# Fitting a nanobody to an acyl carrier protein

An oily surface bordered by charges poses a chemical problem: a binder must cover the nonpolar side chains without stripping water from charged groups that it cannot compensate. This bacterial acyl carrier protein, associated with serine palmitoyltransferase, presents such a site, with leucine, valine and methionine lying beside acidic residues. All structures and binding effects here are computed, and experiments might show otherwise.

Target sequence: MHEYQIILQALNEILQPFVTRGQAVNEDTDLVADLGLDSLKVMKILESVEDRFDISIPLNVLPDVRTVKDFALQIQKLNEDG

Starting nanobody: QVQLQESGGGLVQAGGSLRLSCAASGTFDIIYYAGWYRQAPGKERELVASIRGFYRINYADSVKGRFTISRDNAKNTVYLQMNSLKPEDTAVYYCAVEILYLGPGLTIYSYWGQGTQVTVSS

Folding the sequences together gives this model.
């Protein structure tokens, strides 16, 4: 399994508790607009990602994160740098 | 805009305790990062304690076991409990936060408080 696909699978697992049952989630899904997340849920997701991958997400990159794919790519970049 | 109000500083004898508070007010969604920093005369500002998210806490080695950072999300307030204070803890203490805003995407802004003086006497 490619590193990106491993990251994407882990990210999807982290997202599942916050997704409405039966709602489709794919790489193009917008984290805020499509999933209807509030700020508390976003904070929980960010914390879970940082714990799962043992990273600290630079908060200045978050505006570039719109979709599930965007997030997975940022995680991949942070893992490669770290 | 967000305003930060620090309180709880003052003069205390060595061995004593103080609790600093940093209350955030204004229009915002959630505090994601909060840190307490201090600057003694003639020294650079240094991190004392931080909390990232709900549980990711970090302390400077010089305060471990004596200071505790916590947060109250309902009040948008961050605390620093300072126990077993020493004269070398004397400094201006600053609260800093990074606030997450939800819009079409995710936006982060940083804010600093004005500082509160802590003086620990022998």
């Amino acid at each position: 399994m490619h590193e990106y696909q491993i990251i994407l699978q882990a990210l999807n697992e982290i997202l599942q508790p916050f997704v409405t049952r039966g709602q489709a989630v794919n790489e193009d899904t917008d984290l805020v607009a499509d999933l209807g997340l509030d700020s508390l849920k976003v904070m929980k997701i960010l914390e879970s990602v940082e714990d799962r991958f043992d990273i600290s997400i630079p908060l200045n990159v978050l505006p570039d994160v719109r979709t599930v794919k965007d997030f997975a790519l940022q995680i991949q970049k942070l893992n490669e740098d770290g | 805009q967000v305003q930060l109000q620090e309180s709880g500083g003052g003069l205390v004898q060595a061995g004593g305790s103080l609790r600093l508070s940093c209350a955030a007010s204004g229009t915002f969604d959630i505090i994601y990062y909060a840190g307490w920093y201090r600057q003694a005369p003639g020294k650079e500002r240094e991190l004392v304690a931080s909390i990232r998210g709900f549980y990711r806490i970090n302390y400077a080695d010089s305060v471990k076991g004596r200071f505790t950072i916590s947060r109250d999300n309902a009040k948008n307030t961050v605390y620093l409990q300072m126990n077993s204070l020493k004269p070398e803890d004397t400094a201006v203490y600053y609260c800093a936060v990074e606030i997450l805003y939800l819009g079409p995407g995710l936006t982060i802004y940083s804010y600093w408080g004005q500082g509160t003086q802590v003086t620990v006497s022998s």

Residues are numbered sequentially along each chain, not by an antibody scheme. Initially, the nanobody's CDR1 lies against target Ser39, Leu40 and Met43, CDR2 meets Glu47 and Glu50, and CDR3 covers Val32, Val42, Leu59 and Leu62. Each variant is made from, and compared with, the best design so far, called the template.

## Leucine in place of Arg56

Leucine in place of Arg56 in CDR2 is predicted to be deleterious. The arginine forms a salt bridge with target Glu50 and hydrogen bonds to target Ser56 and the Ile55 backbone. Leucine can make none of these, which may matter in this template, although the variant's pose is too uncertain to tell. Arg56 stays.

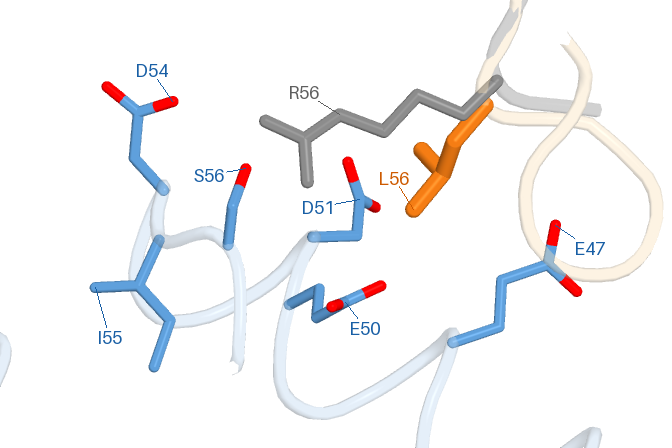
Leucine in place of Arg56 near target Glu50, Ile55 and Ser56, with the old side chain gray, the new one orange and target residues blue. The close-ups each come from a single predicted structure, whose polar contacts are dashed; the text follows the consensus of the predictions, so the two can differ.

## Asparagine in place of Arg56, tryptophan in place of Leu102

With asparagine at 56 and tryptophan at 102, the nanobody is predicted to bind much more weakly. Asparagine lacks arginine's charge and reach, while tryptophan may crowd the spot where CDR3's Leu102 rests on target Asp38, Ser39 and Val42. No reliable pose emerges, and either could be responsible. Neither is kept.

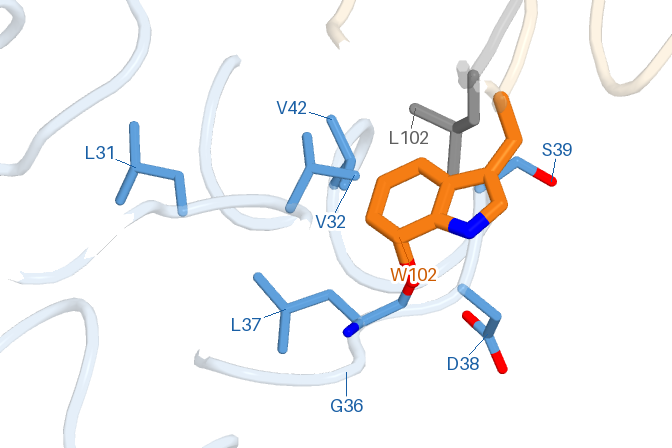
Tryptophan in place of Leu102, near target Asp38, Ser39 and Val42.

## Arginine in place of Tyr32

Arginine at CDR1 position 32 is predicted to be neutral. Tyr32 lies against target Met43, Leu46 and Leu59 and hydrogen-bonds to Glu50. Arginine trades that packing for a salt bridge with Glu50 and a hydrogen bond to the target's Ile57 backbone, apparently an even exchange. The template keeps tyrosine.

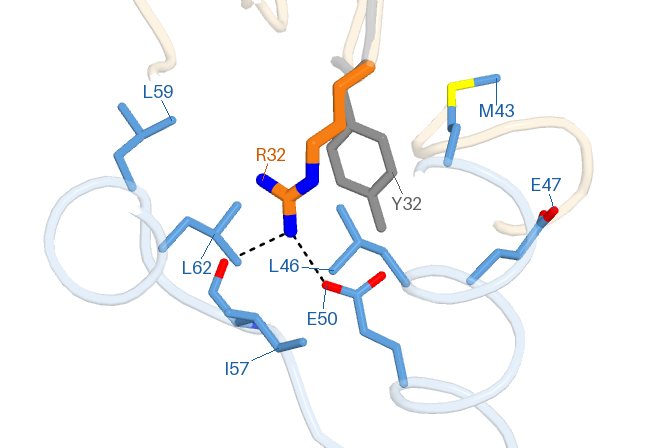
Arginine in place of Tyr32, among target Met43, Leu46, Glu50 and Ile57.

## Methionine in place of Ile108

Methionine at 108 in CDR3 is expected to enhance affinity. Both side chains touch target Leu59 and Leu62, but flexible, unbranched methionine may settle between them more easily. The binder's Tyr32 also leaves Leu59, gaining contact with target Glu50 and a hydrogen bond to the Glu47 backbone. This variant becomes the template.

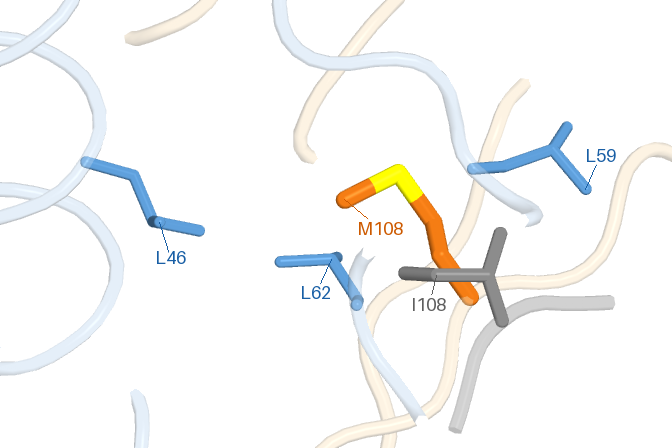
Methionine in place of Ile108, beside target Leu46, Leu59 and Leu62.

## Arginine in place of Tyr55, valine in place of Pro104

Arginine at 55 with valine at 104 leaves predicted affinity about unchanged. Arg55 preserves CDR2's backbone hydrogen bond to target Glu47 and adds salt bridges to Glu47 and Asp51, while Val104 loses the proline's backbone hydrogen bond to target Arg66. The effects may cancel, or the salt bridges may barely repay the cost of displacing water. Neither substitution is adopted.

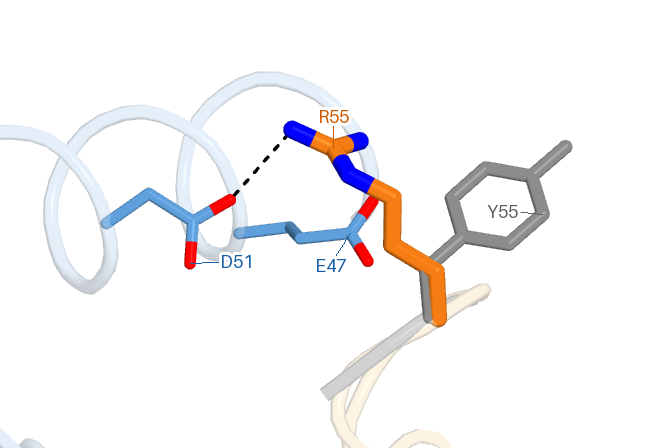
Arginine in place of Tyr55, with target Glu47 and Asp51.

## Isoleucine in place of Leu106

The variant with isoleucine at 106 outperforms the template in silico. This CDR3 position contacts target Val32, Val42 and Leu62 before and after, and the binder's Leu100 even loses touch with target Leu46. The contacts do not explain the gain, though branching closer to the backbone might improve the fit. Ile106 is carried forward.

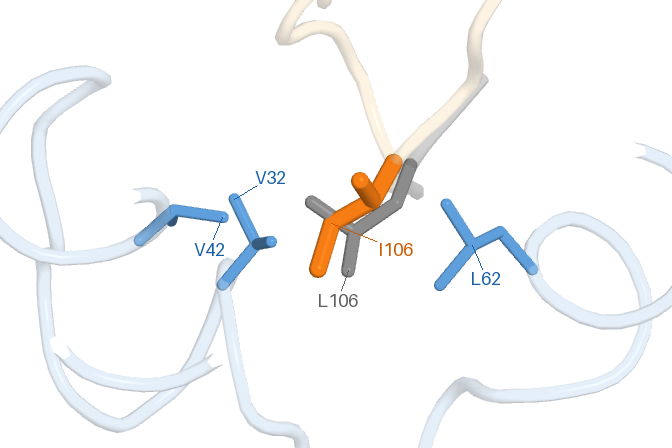
Isoleucine in place of Leu106, against target Val32, Val42 and Leu62.

## Leucine in place of Arg56, tyrosine in place of Thr107

Pairing leucine at 56 with tyrosine at 107 is predicted to be beneficial. In this template Arg56 has only its hydrogen bond to the target's Ile55 backbone, and leucine replaces that with packing against target Glu47, Glu50 and Asp51. In CDR3, Tyr107 rests on target Pro63, which threonine only grazed.

Leucine alone was deleterious in the earlier prediction, so either the arginine now has less to lose or the tyrosine compensates. Both substitutions enter the template.

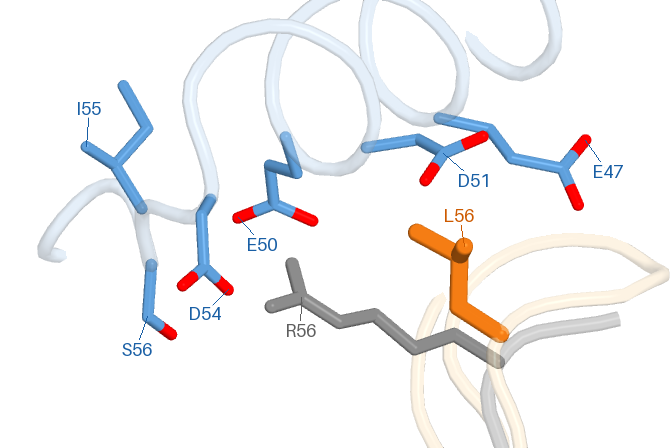
Leucine in place of Arg56, near target Glu47, Glu50 and Asp51.

## Threonine in place of Gly103

Threonine at 103 is expected to reduce affinity. The glycine just brushes target Val32, and threonine makes no lasting contact. A few contacts appear elsewhere, so the loss has no clear explanation, but threonine may restrict this CDR3 loop. The template is unchanged.

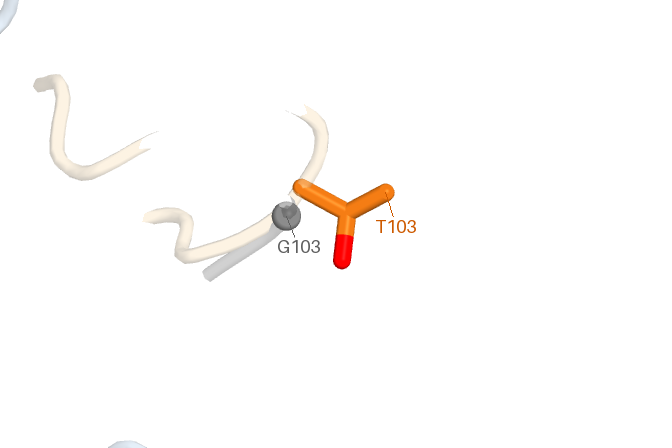
Threonine in place of Gly103, with no target residue close enough to draw.

## Valine in place of Leu102, threonine in place of Gly103, glutamate in place of Pro104

With valine, threonine and glutamate at 102 to 104, the nanobody is predicted to bind more tightly. Val102 keeps leucine's contacts with target Asp38, Ser39 and Val42 and adds Val32. Thr103 and Glu104 only skim the target, and the backbone hydrogen bond to its Arg66 disappears. Meanwhile, the binder's Leu100 gains target Met43 and Leu46.

The loop may be reseating as a unit, which could explain why threonine is now tolerated. All three are kept, with no one substitution taking the credit.

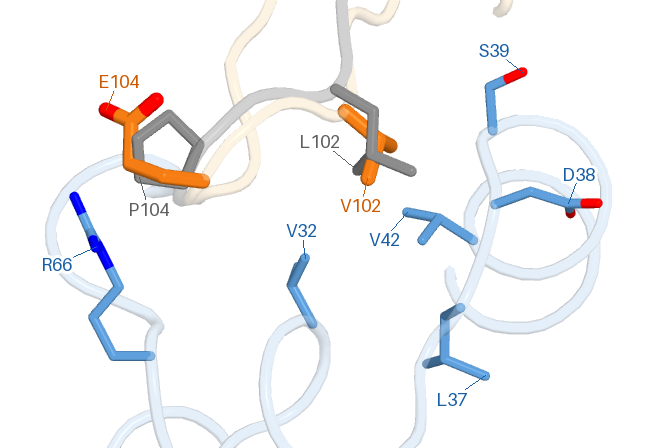
Valine in place of Leu102 and glutamate in place of Pro104, near target Val32, Asp38, Val42 and Arg66.

## Tryptophan in place of Phe54 and Glu104

Tryptophans at 54 and 104 together underperform in silico. CDR2's Phe54 lies on target Leu40, Met43 and Lys44, whereas the larger ring lies on Met43 and Glu47, and the binder's Ile30 also loses Leu40. Trp104 remains peripheral. Uncovering Leu40 is a plausible cause, and both substitutions are dropped.

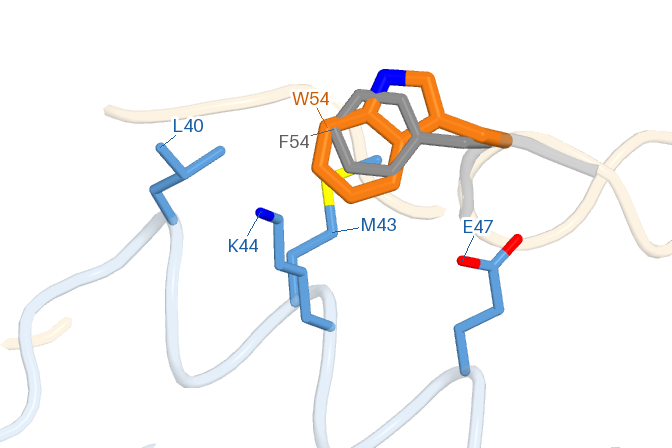
Tryptophan in place of Phe54, beside target Leu40, Met43, Lys44 and Glu47.

## Histidine in place of Tyr32

Histidine at 32 is predicted to be strongly deleterious. Tyr32 now contacts target Met43, Leu46, Glu47 and Glu50, hydrogen-bonding to Glu50 and the backbones of Leu46 and Glu47. Histidine retains only the Leu46 contact and the Glu50 bond, probably because it is shorter. Tyrosine stays.

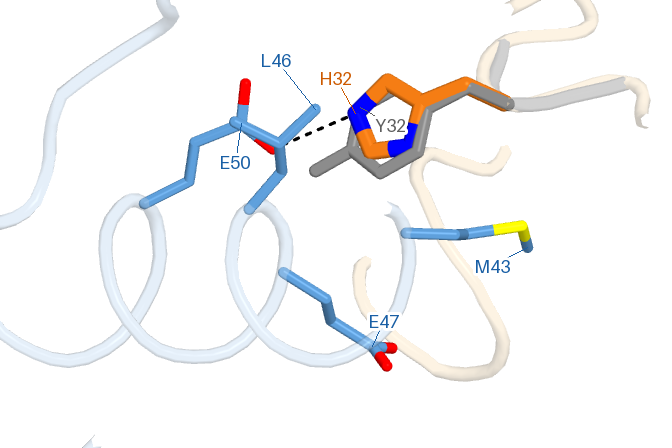
Histidine in place of Tyr32, with target Met43, Leu46, Glu47 and Glu50.

## Histidine in place of Ile30 and Ile106

Histidines at 30 and 106 are expected to reduce affinity sharply. Both keep the isoleucines' neighbors, and His30 in CDR1 even adds hydrogen bonds to target Ser39 and the Leu40 backbone. However, His106 puts a polar ring against target Val32, Val42 and Leu62, which cannot replace the water it gives up. That may be the cost, though the pair is not separated. Both isoleucines remain.

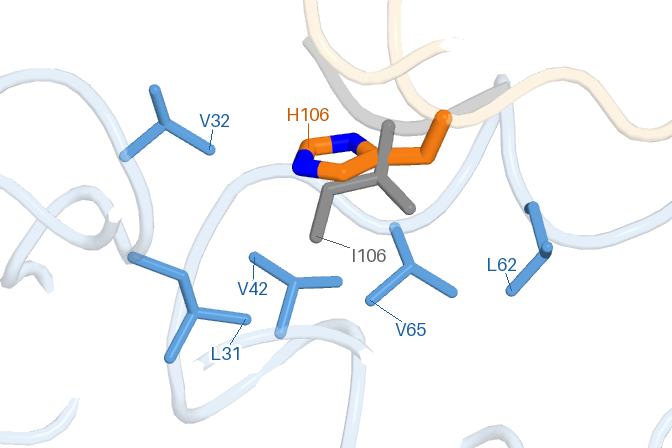
Histidine in place of Ile106, among target Val32, Val42 and Leu62.

## Glutamate in place of Leu100

With glutamate at 100, predicted binding is far weaker. Leu100 in CDR3 sits on target Val42, Met43 and Leu46, where a carboxylate would probably be buried without a partner. The variant has no dependable pose to confirm this, and leucine is retained.

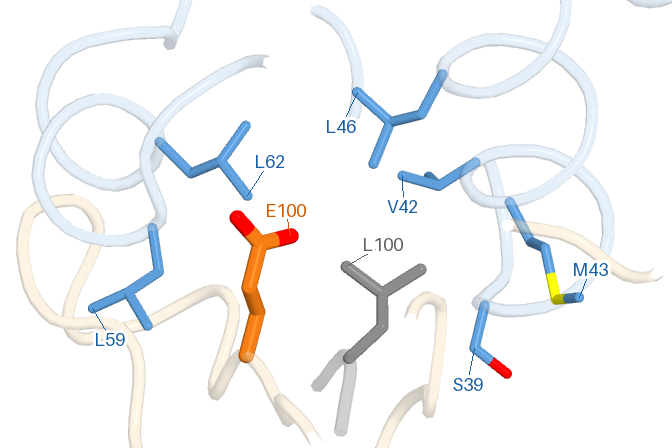
Glutamate in place of Leu100, laid onto the template's pose near target Val42, Met43 and Leu46.

## Histidine in place of Tyr55, glutamate in place of Tyr101

Histidine at 55 with glutamate at 101 is expected to enhance affinity. His55 keeps the backbone hydrogen bond to target Glu47 and exchanges tyrosine's packing for a further hydrogen bond to that residue. Neither side chain at CDR3 position 101 contacts the target steadily, which may be why a charge is tolerated there. The new bond is a possible explanation, though not isolated, and both substitutions are adopted.

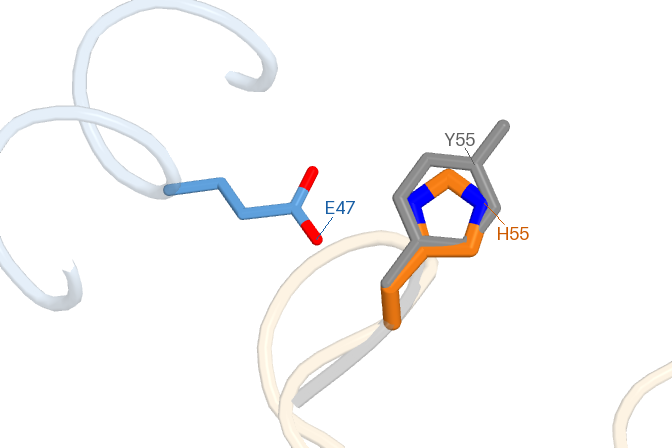
Histidine in place of Tyr55, beside target Glu47.

## Valine in place of Tyr32, tyrosine in place of Met108

The variant with valine at 32 and tyrosine at 108 underperforms badly in silico. Val32 touches only target Leu59, forfeiting all of tyrosine's hydrogen bonds. Tyr108 keeps target Leu59 but exchanges Leu62 for Asn60, and CDR2 loses contacts with target Glu47. Either substitution could contribute, and neither is kept.

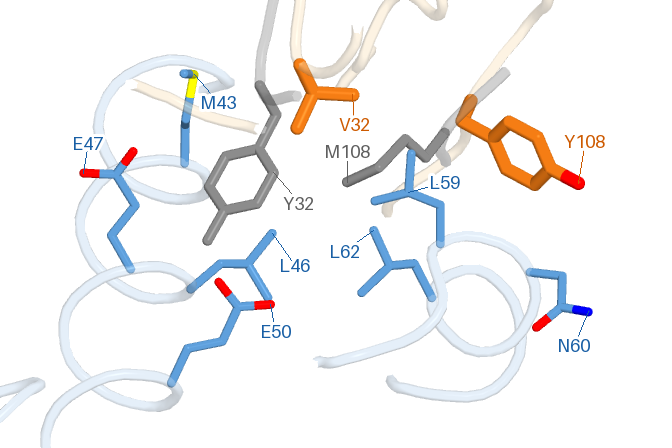
Valine in place of Tyr32 and tyrosine in place of Met108, near target Leu46, Glu50, Leu59 and Leu62.

## Valine in place of Arg52, phenylalanine in place of Gly53

Valine at 52 with phenylalanine at 53 is predicted to bind much more weakly. Valine removes CDR2's salt bridge to target Glu50, and phenylalanine adds bulk where glycine passes close to target Met43 and Glu47. Without a trustworthy pose, lost charge pairing and crowding are both conjectures. The template stands.

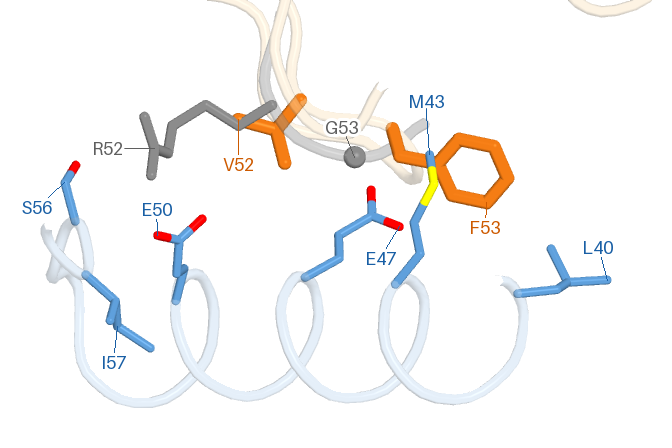
Valine in place of Arg52 and phenylalanine in place of Gly53, laid onto the template's pose near target Met43, Glu47 and Glu50.

## Serine in place of Tyr32

Serine at 32 is predicted to be deleterious. It scarcely reaches target Met43 and loses tyrosine's packing and hydrogen bonds. The binder's Arg52 and Leu56 form new interactions with target Glu47, which might explain why the predicted loss is milder than with histidine. Tyr32 is retained.

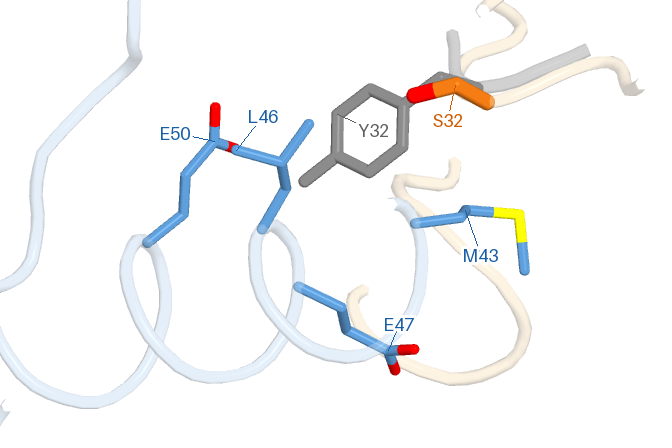
Serine in place of Tyr32, near target Met43, Leu46, Glu47 and Glu50.

## What the target asks of a binder

The best design carries His55, Leu56, Glu101, Val102, Thr103, Glu104, Ile106, Tyr107 and Met108. It far outperforms the starting nanobody in silico, and its interface is modelled with confidence.

Resulting sequence: QVQLQESGGGLVQAGGSLRLSCAASGTFDIIYYAGWYRQAPGKERELVASIRGFHLINYADSVKGRFTISRDNAKNTVYLQMNSLKPEDTAVYYCAVEILEVTEGIYMYSYWGQGTQVTVSS

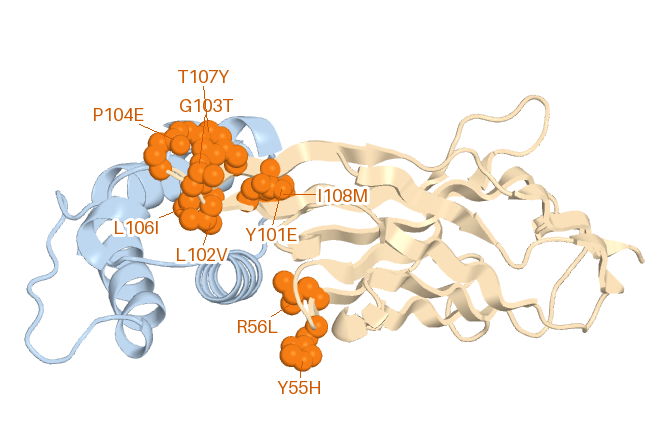
The whole complex, with the target pale blue, the binder pale orange and side chains that differ from the start as orange spheres.

The predictions favor aliphatic side chains over the target's hydrophobic surface: binder Leu100 on Val42, Met43 and Leu46, Val102 and Ile106 around Val32 and Val42, and Met108 on Leu59 and Leu62. Binder Ile30 and Phe54 cover target Leu40 and Met43, while Tyr107 lies on Pro63.

Along the acidic border, they favor binder Arg52 paired with Glu50 and His55 hydrogen-bonded to Glu47, with Leu56 packed alongside. Binder position 32 appears to need a long side chain that reaches target Glu50 and the nearby backbone. Tyrosine does this, and only arginine matches it, in an early template.

Variants that shorten position 32, put polar groups on the hydrophobic surface, or add bulky rings at 53, 54, 102 or 108 all fare worse in the predictions, though many carry a second substitution. Added salt bridges or hydrogen bonds do not guarantee a predicted gain, and positions 56 and 103 show that a substitution is best judged together with its neighbors.